Designing a nanobody against a Bacillaceae NIPSNAP protein

A phenylalanine on one of the strands of this target, a NIPSNAP domain-containing protein from Bacillaceae, offers its ring to an approaching binder. The rest of the site spans strands, loops and helices bearing both aromatic and charged side chains. Every structure and binding outcome here is a computational estimate, and none has been measured.

The target sequence, possibly a single domain of the protein, is: MVIYRVKTYKISEKNLELFNEFFIQYLFPNQIKNGSSLIGRWVNSSKNKVTAIWAYENYNHYEEIERKIRQTKMHKEAKKRKKELPKLFISSSQEFWEMTGDYKEKERNSSETVDI

The binder is a nanobody, which starts as: QVQLQESGGGLVQPGGSLRLSCAASGFTSSLDLMRWYRQAPGEEREFVAFIDSSGSFTNYADSVKGRFTISRDNGKNTLYLQMNSLKPEDTAVYFCVADDAFGDESWGQGTQVTVSS

Predicted starting complex, target first:
């Protein structure tokens, strides 16, 4: 069953741009390369919370991806870079959710082309 | 850095119960994702249980489903493992593991659980 990892960060708004740059340069490429699917990444109106939602085939798929990421050179580089930066966020939390129904267009089941 | 300290291990008879605790310190915020692993002598570490930040989503290794329950108290920064119907095969050192927001793991030193008659 597809599961969704909902990751929310509390941030200081002065660090939003730096956090976004760190995500784009170090986190996002490594996630995509190792099989994660990003649904979206948003900031609230006050610019003090960032939420990203990732989709996985199931829990084991999530665990396999995270295990691979931890062993990559990019992860090691990200860890080193993070130590050189100011604190990017105040706190974070992660929850795993299920979709409440099928909201996708029917034509996905017969084609390699996705109709979203 | 985060420090994790397990407690509650010990010697128990088959069919018995134990409750493991893992206290976290050194954080400025709540614990994020947490897991229990175990390692028997001469074997590789084995996943046991997973819990998300809220405590609402859990996952278990097939070998412990229905017998073990993972839970957390975010007010105390403490992770728990309730182990019921213990078997000799559950004998291992049990490790508490926490992820930071960037996916780096911190491991506790472990607590020994021995199930023997």
């Amino acid at each position: 069953m597809v599961i969704y990892r909902v990751k929310t960060y509390k941030i200081s708004e002065k660090n939003l741009e730096l956090f976004n740059e760190f995500f784009i340069q170090y986190l996002f490429p490594n996630q995509i390369k190792n099989g994660s699917s990003l649904i979206g990444r948003w900031v609230n109106s006050s610019k003090n919370k960032v939420t990203a939602i990732w989709a996985y085939e199931n829990y084991n798929h999530y665990e396999e991806i995270e295990r691979k990421i931890r062993q990559t050179k990019m992860h090691k580089e990200a860890k080193k870079r993070k130590k050189e930066l100011p604190k990017l966020f105040i706190s974070s939390s992660q929850e795993f959710w299920e979709m409440t129904g099928d909201y996708k267009e029917k034509e996905r089941n017969s084609s390699e082309t996705v109709d979203i | 850095q985060v420090q994790l300290q397990e407690s509650g291990g010990g010697l128990v008879q088959p069919g018995g119960s134990l409750r493991l605790s893992c206290a976290a310190s050194g954080f400025t915020s709540s614990l994020d994702l947490m897991r229990w692993y175990r390692q028997a002598p001469g074997e590789e570490r084995e996943f046991v249980a997973f819990i998300d930040s809220s405590g609402s989503f859990t996952n278990y290794a097939d070998s412990v489903k229905g017998r073990f329950t993972i839970s957390r108290d975010n007010g105390k920064n403490t992770l728990y493992l309730q182990m019921n119907s213990l078997k000799p095969e559950d004998t291992a050192v049990y490790f508490c593991v926490a992820d930071d927001a960037f996916g780096d793991e911190s491991w506790g030193q472990g607590t020994q659980v021995t199930v023997s008659s």

Residues are numbered sequentially along each chain, without an antibody numbering scheme. Each round mutates the nanobody and is compared with the template, the best design so far.

What happens with serine in place of Leu31 in CDR1 and tyrosine in place of Phe57 in CDR2? Computed binding goes up, and this becomes the template. Leu31 has no lasting contact, whereas serine rests against the target's Ser93. Tyr57 keeps the ring packing on the target's Tyr59 and Phe96, and the binder's Ser54 gains a hydrogen bond to target Glu95. Either mutation could be responsible.

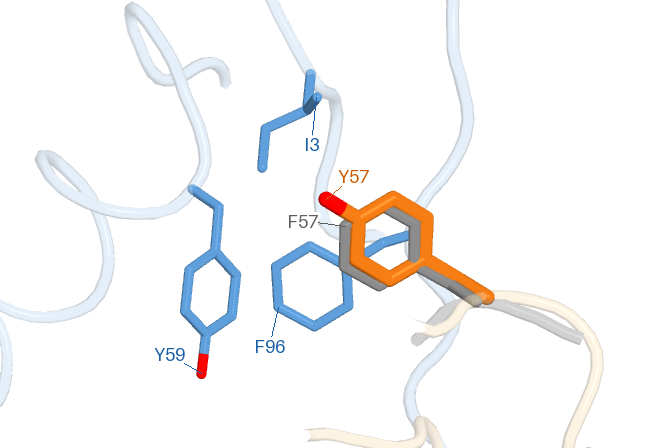
Tyrosine in place of Phe57 near Ile3, Tyr59 and Phe96, with the old side chain gray, the new one orange and target residues blue. Only one of the repeated predictions is pictured each time, with dashes for its possible hydrogen bonds; a bond that most other predictions lack is treated as absent in the text.

How does the design fare with asparagine in place of Ser54, glycine in place of Asn59 and glutamate in place of Asp99? Computed binding drops sharply, so the template stays. Asn54 keeps serine's contacts, but Gly59 gives up the packing on target Tyr59. In CDR3, Asp99 only grazes the target, while the longer glutamate forms salt bridges with its Arg5 and Arg70. It also nears the target's Glu66, and that repulsion may offset the new pairs.

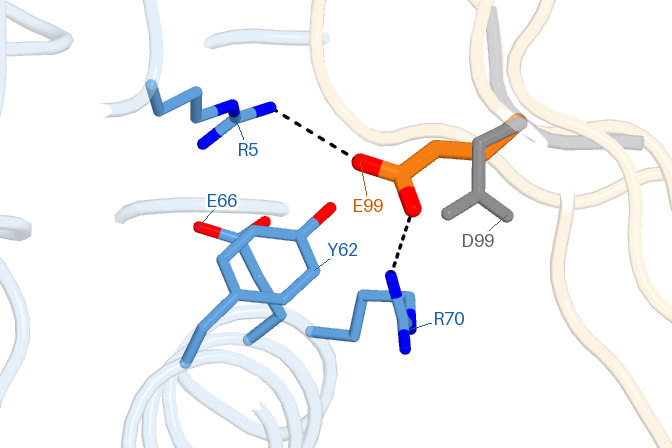
Glutamate in place of Asp99, with the target's Arg5, Tyr62, Glu66 and Arg70.

What about lysine in place of Tyr57, valine in place of Phe102 and arginine in place of Asp104? The trio is predicted to destabilize the complex severely and is dropped. No reliable binding arrangement emerges, so only the old contacts can guide us. Tyr57 loses its ring, as does Phe102, which lies against the target's Phe22, Leu27, Lys82 and Phe89. Asp104 hydrogen-bonds to target His75 beside Lys79, a basic neighborhood likely to repel arginine.

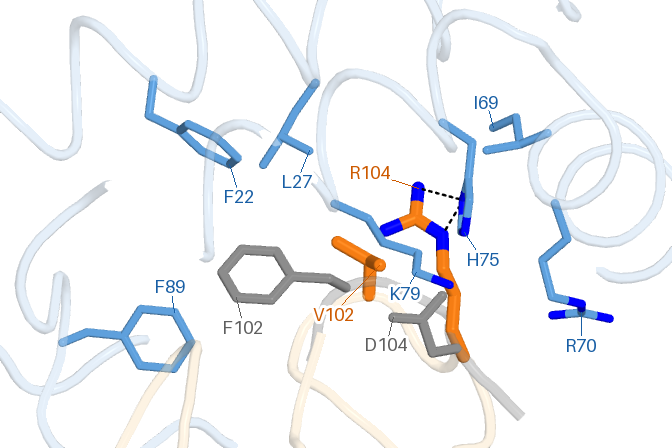
Valine in place of Phe102 and arginine in place of Asp104, with target residues including Phe22, Leu27, His75, Lys79 and Phe89.

And isoleucine in place of Phe50, with valine in place of Asp104? Computed binding goes down, and neither is kept. Phe50 touches both Tyr59 and Phe96 of the target, but the smaller isoleucine reaches only Tyr59. Valine still leans on target Lys79 but cannot hydrogen-bond to His75. Both losses plausibly count.

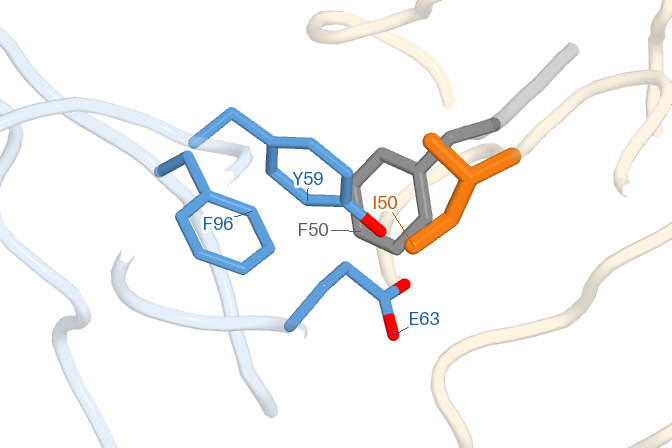
Isoleucine in place of Phe50, with the target's Tyr59, Glu63 and Phe96.

What comes of threonine in place of Ser53, serine in place of Asp99 and asparagine in place of Gly103? Together they are predicted to stabilize the complex, giving a new template. Thr53 preserves the hydrogen bonds to the backbone of target Gln94, and Ser99 makes no regular contact. Gly103 bonds to target Arg70 only through its backbone, whereas asparagine packs on Glu66 and Arg70 and hydrogen-bonds to the backbone of the first and to the second. The binder's Arg35 also gains a bond to target Tyr62. Asn103 is an appealing explanation, though it is not tested alone.

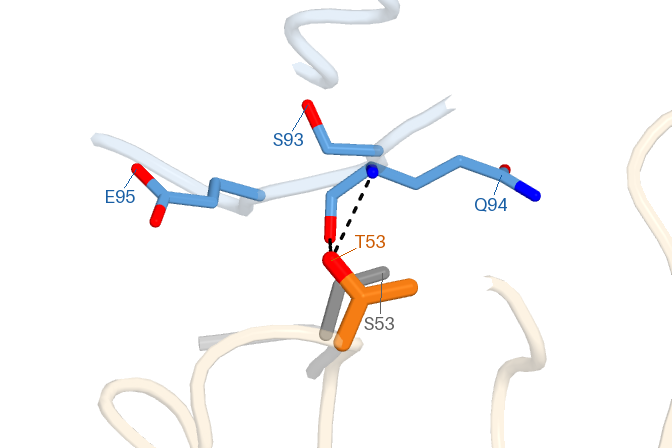
Threonine in place of Ser53, with the target's Ser93, Gln94 and Glu95.

What follows from isoleucine in place of Leu33, valine in place of Ala101 and aspartate in place of Glu105? Computed binding falls steeply, and the template stands. Ile33 adds contact with target Phe96, Val101 adds Tyr9 and Gln94, and Asp105 keeps the salt bridge to Arg70, so the direct contacts do not explain the fall. One clue is that the binder's Arg35 loses its bond to target Tyr62 and sits near the like-charged Arg70.

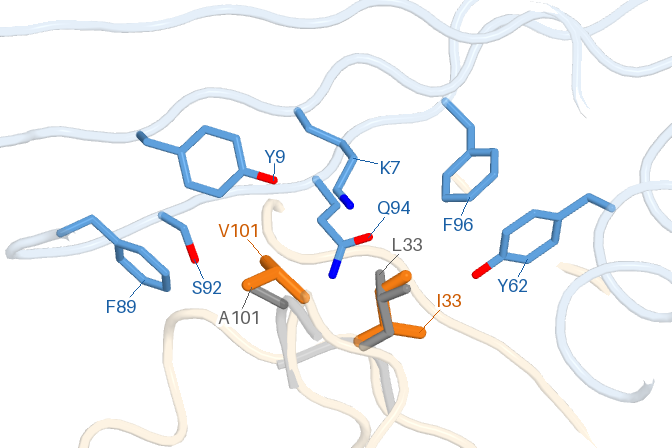
Valine in place of Ala101 and isoleucine in place of Leu33, with target residues including Lys7, Tyr9, Phe89, Gln94 and Phe96.

How about tyrosine in place of Ser31 and proline in place of Asp104? This pair is predicted to destabilize the complex greatly and is set aside. In the template, Ser31 hydrogen-bonds to the backbone of target Ser92, and Asp104 has a salt bridge to Lys82 as well as its bond to His75. Both replacements merely brush the target. The nanobody shifts, and its framework residue Phe47 leaves target Tyr59. Either the bulky ring or the rigid proline could force that move.

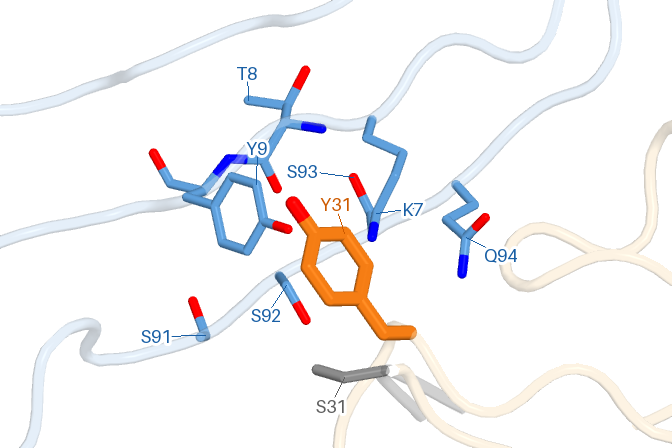
Tyrosine in place of Ser31, with target residues including Ser91, Ser92 and Ser93.

What do serine in place of Leu33, lysine in place of Arg35 and threonine in place of Ser56 do? Computed binding declines, leaving the template as it is. Serine hardly reaches target Gln94, where leucine packs. Lysine keeps the salt bridge to target Glu63 but loses the bond to Tyr62 and lies near Arg70, suggesting that arginine's broader hydrogen-bonding head matters beyond its charge. Position 56 has little contact either way.

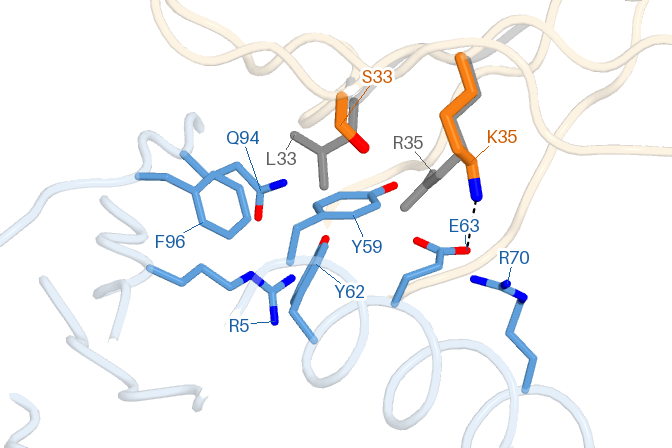
Lysine in place of Arg35 and serine in place of Leu33, with target residues including Tyr62, Glu63, Arg70 and Gln94.

What if we put serine in place of Thr53, glycine in place of Ser56 and tyrosine in place of Asn103? The combination is predicted to destabilize the complex and is not kept. Ser53 makes threonine's contacts, and Gly56 gives up only a faint touch on target Glu95. Tyr103 reaches new hydrogen-bond partners, the target's Lys7 and Gln31, but loses the bond to the Glu66 backbone and the packing on Arg70. That may be a poor exchange.

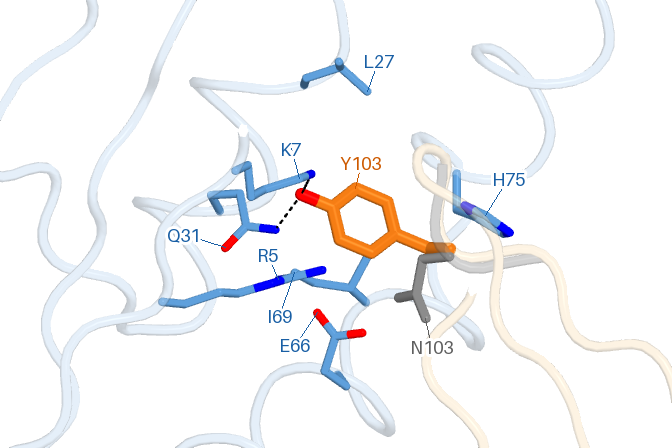
Tyrosine in place of Asn103, with target residues including Lys7, Gln31, Glu66 and Ile69.

Where do asparagine in place of Ser31 and glutamate in place of Tyr57 lead? Computed binding goes far down, so both are discarded. Asn31 retains the bond to the backbone of target Ser92. Glu57 hydrogen-bonds to target Tyr59 and touches Phe96, but puts a charge where a ring lay against rings. The binder's Phe47 and Phe50 each lose an aromatic partner, and its Asp52 loses a bond to the target's Phe96 backbone. Glutamate looks the likelier cause.

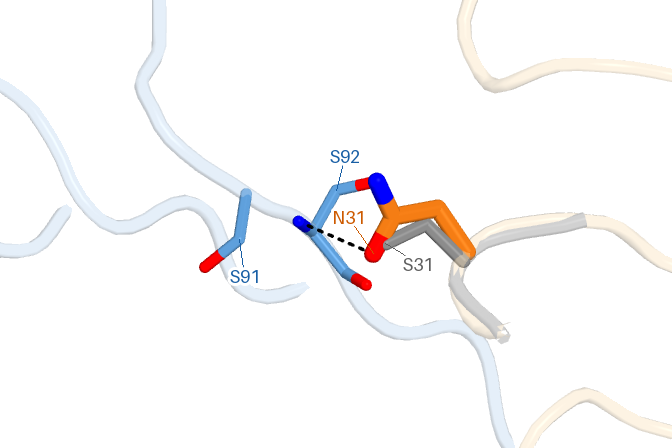
Asparagine in place of Ser31, with the target's Ser91 and Ser92.

What is the effect of leucine in place of Asp52 and valine in place of Asp104? A large destabilization is predicted, and the template remains. Leucine packs along the target's Gln94, Glu95 and Phe96 but cannot make aspartate's hydrogen bond to the Phe96 backbone. Valine forfeits the polar links to target His75 and Lys82. Nonpolar contact seems not to repay these losses.

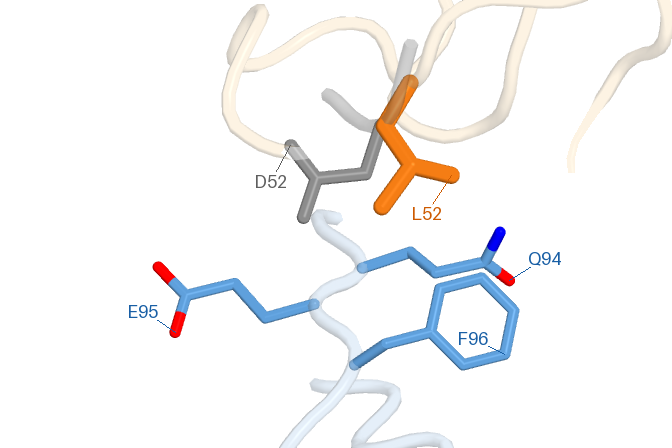
Leucine in place of Asp52, with the target's Gln94, Glu95 and Phe96.

How do aspartate in place of Phe50 and asparagine in place of Ser54 perform? Computed binding decreases markedly, and neither is adopted. Phe50 spans the target's Tyr59, Tyr62 and Phe96 in this template, while aspartate contacts only Tyr59, albeit with a hydrogen bond. As with isoleucine, the missing ring is a likely cost. Asn54 keeps its contacts with target Glu95, though it has now appeared twice in designs that fare badly.

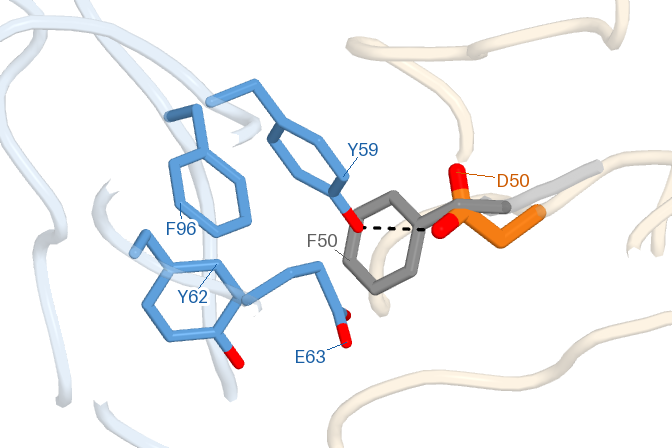
Aspartate in place of Phe50, with the target's Tyr59, Tyr62, Glu63 and Phe96.

What about glycine in place of Arg35 and serine in place of Asp104? They are predicted to destabilize the complex heavily and go no further. The model finds no dependable way to seat this binder. Arg35 pairs with target Glu63 and Asp104 with Lys82, so removing both charges probably strips away separate anchors.

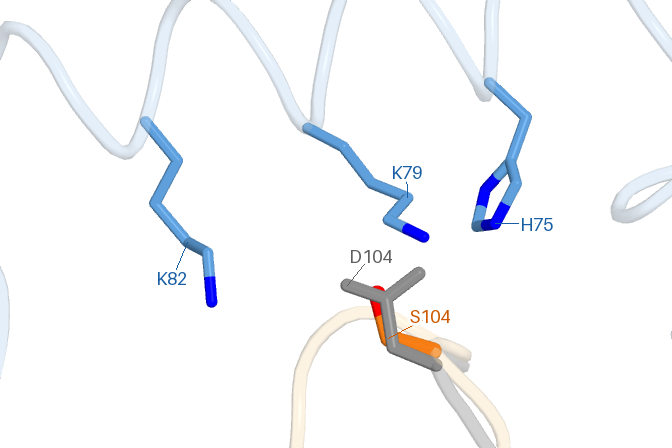
Serine in place of Asp104, with the target's His75, Lys79 and Lys82.

And asparagine in place of Ser31, with phenylalanine in place of Tyr57? Computed binding is essentially unchanged, and the template is retained. Asn31 again bonds to the backbone of target Ser92, and Phe57 packs on Tyr59 and Phe96 as tyrosine does. The ring appears to matter more than its hydroxyl. Since asparagine is tolerated here, the large predicted loss when it accompanies Glu57 points to the glutamate.

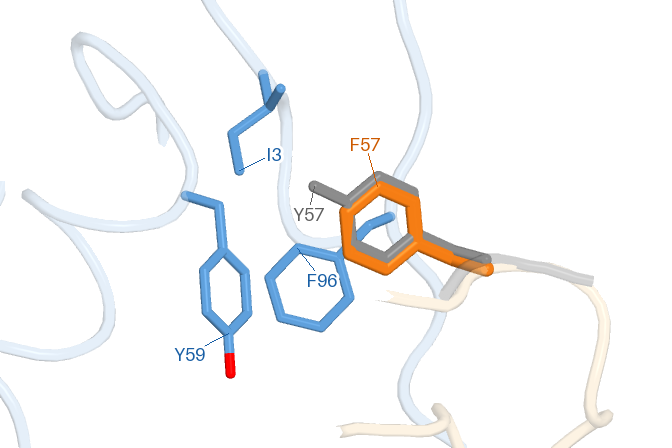
Phenylalanine in place of Tyr57, with the target's Ile3, Tyr59 and Phe96.

What happens with glycine in place of Ser56 and tryptophan in place of Glu105? The pair is predicted to stabilize the complex and becomes the template. Gly56 has no lasting contact, and the binder's Ser54 loses its bond to target Glu95. Tryptophan gives up glutamate's salt bridge to target Arg70 but still packs on it. A broad ring against arginine can form a cation–π interaction, which may explain the gain, although glycine's flexibility could also contribute.

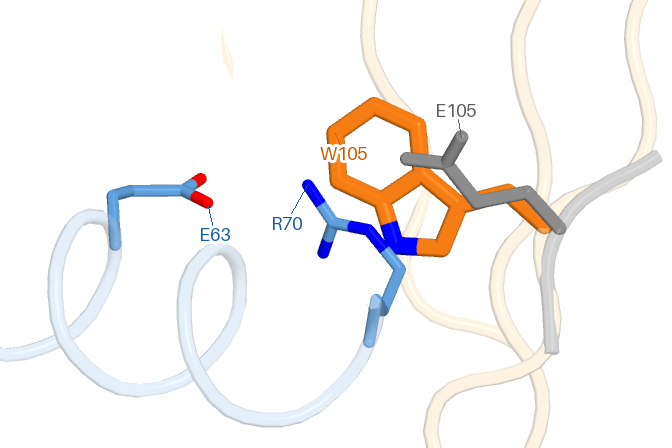
Tryptophan in place of Glu105, with the target's Glu63 and Arg70.

On this template, what do serine in place of Thr53 and tyrosine in place of Asn103 bring? Computed binding goes down, and both are left out. Ser53 again matches threonine's contacts. Tyr103 hydrogen-bonds to the target's Arg5, Lys7 and Gln31 but abandons Arg70 and the bond to the Glu66 backbone. Asparagine seems the better fit, though tyrosine is never tried apart from Ser53.

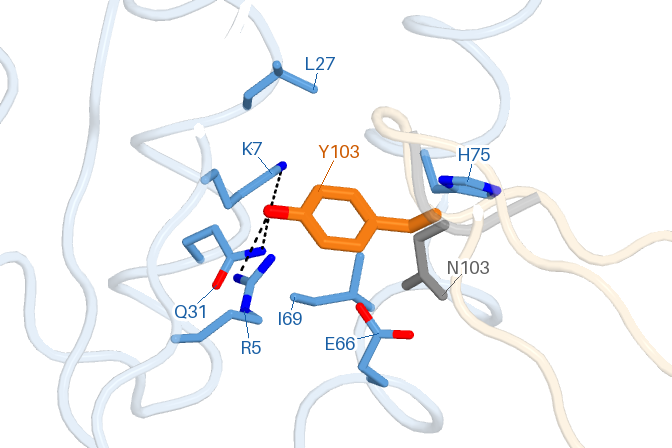
Tyrosine in place of Asn103, with target residues including Arg5, Lys7, Gln31 and Glu66.

The best design overall carries Ser31, Thr53, Gly56, Tyr57, Ser99, Asn103 and Trp105. Its computed binding is far above that of the starting nanobody, and its interface is predicted with confidence.

Its sequence is: QVQLQESGGGLVQPGGSLRLSCAASGFTSSSDLMRWYRQAPGEEREFVAFIDTSGGYTNYADSVKGRFTISRDNGKNTLYLQMNSLKPEDTAVYFCVASDAFNDWSWGQGTQVTVSS

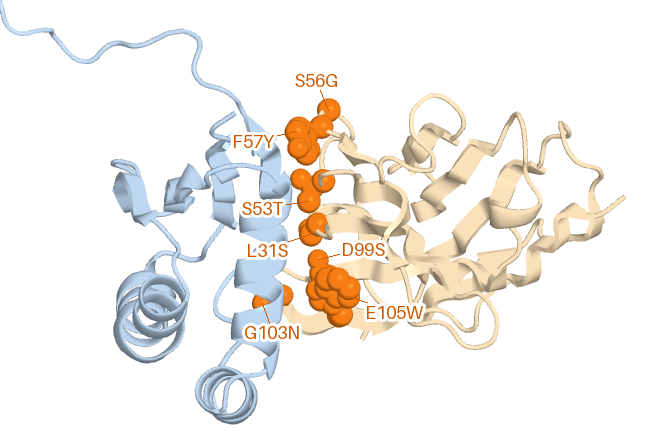
The whole final complex, with the target pale blue, the binder pale orange and the side chains that differ from the start as orange spheres.

So what does this target want from a binder? The predictions favor aromatic rings at binder positions 50 and 57 against the target's Tyr59 and Phe96, supported by Phe47 and Asn59. The binder's Phe102 covers another hydrophobic patch, around target Phe22, Leu27 and Phe89. Along the target strand from Ser92 to Phe96, they favor compact polar residues that bond to the backbone: serine or asparagine at binder position 31, aspartate at 52 and threonine at 53.

On the helices, the favored binder offers Arg35 to target Glu63 and Tyr62, Asp104 to His75 and Lys82, Asn103 to Glu66 and Arg70, and Trp105 to Arg70. Because the mutations come in groups, these individual preferences remain inferences. The predictions disfavor replacing the binder's rings with charged or smaller side chains, giving up Arg35 or Asp104, and adding bulk at 101 or 103 merely to reach more of the target.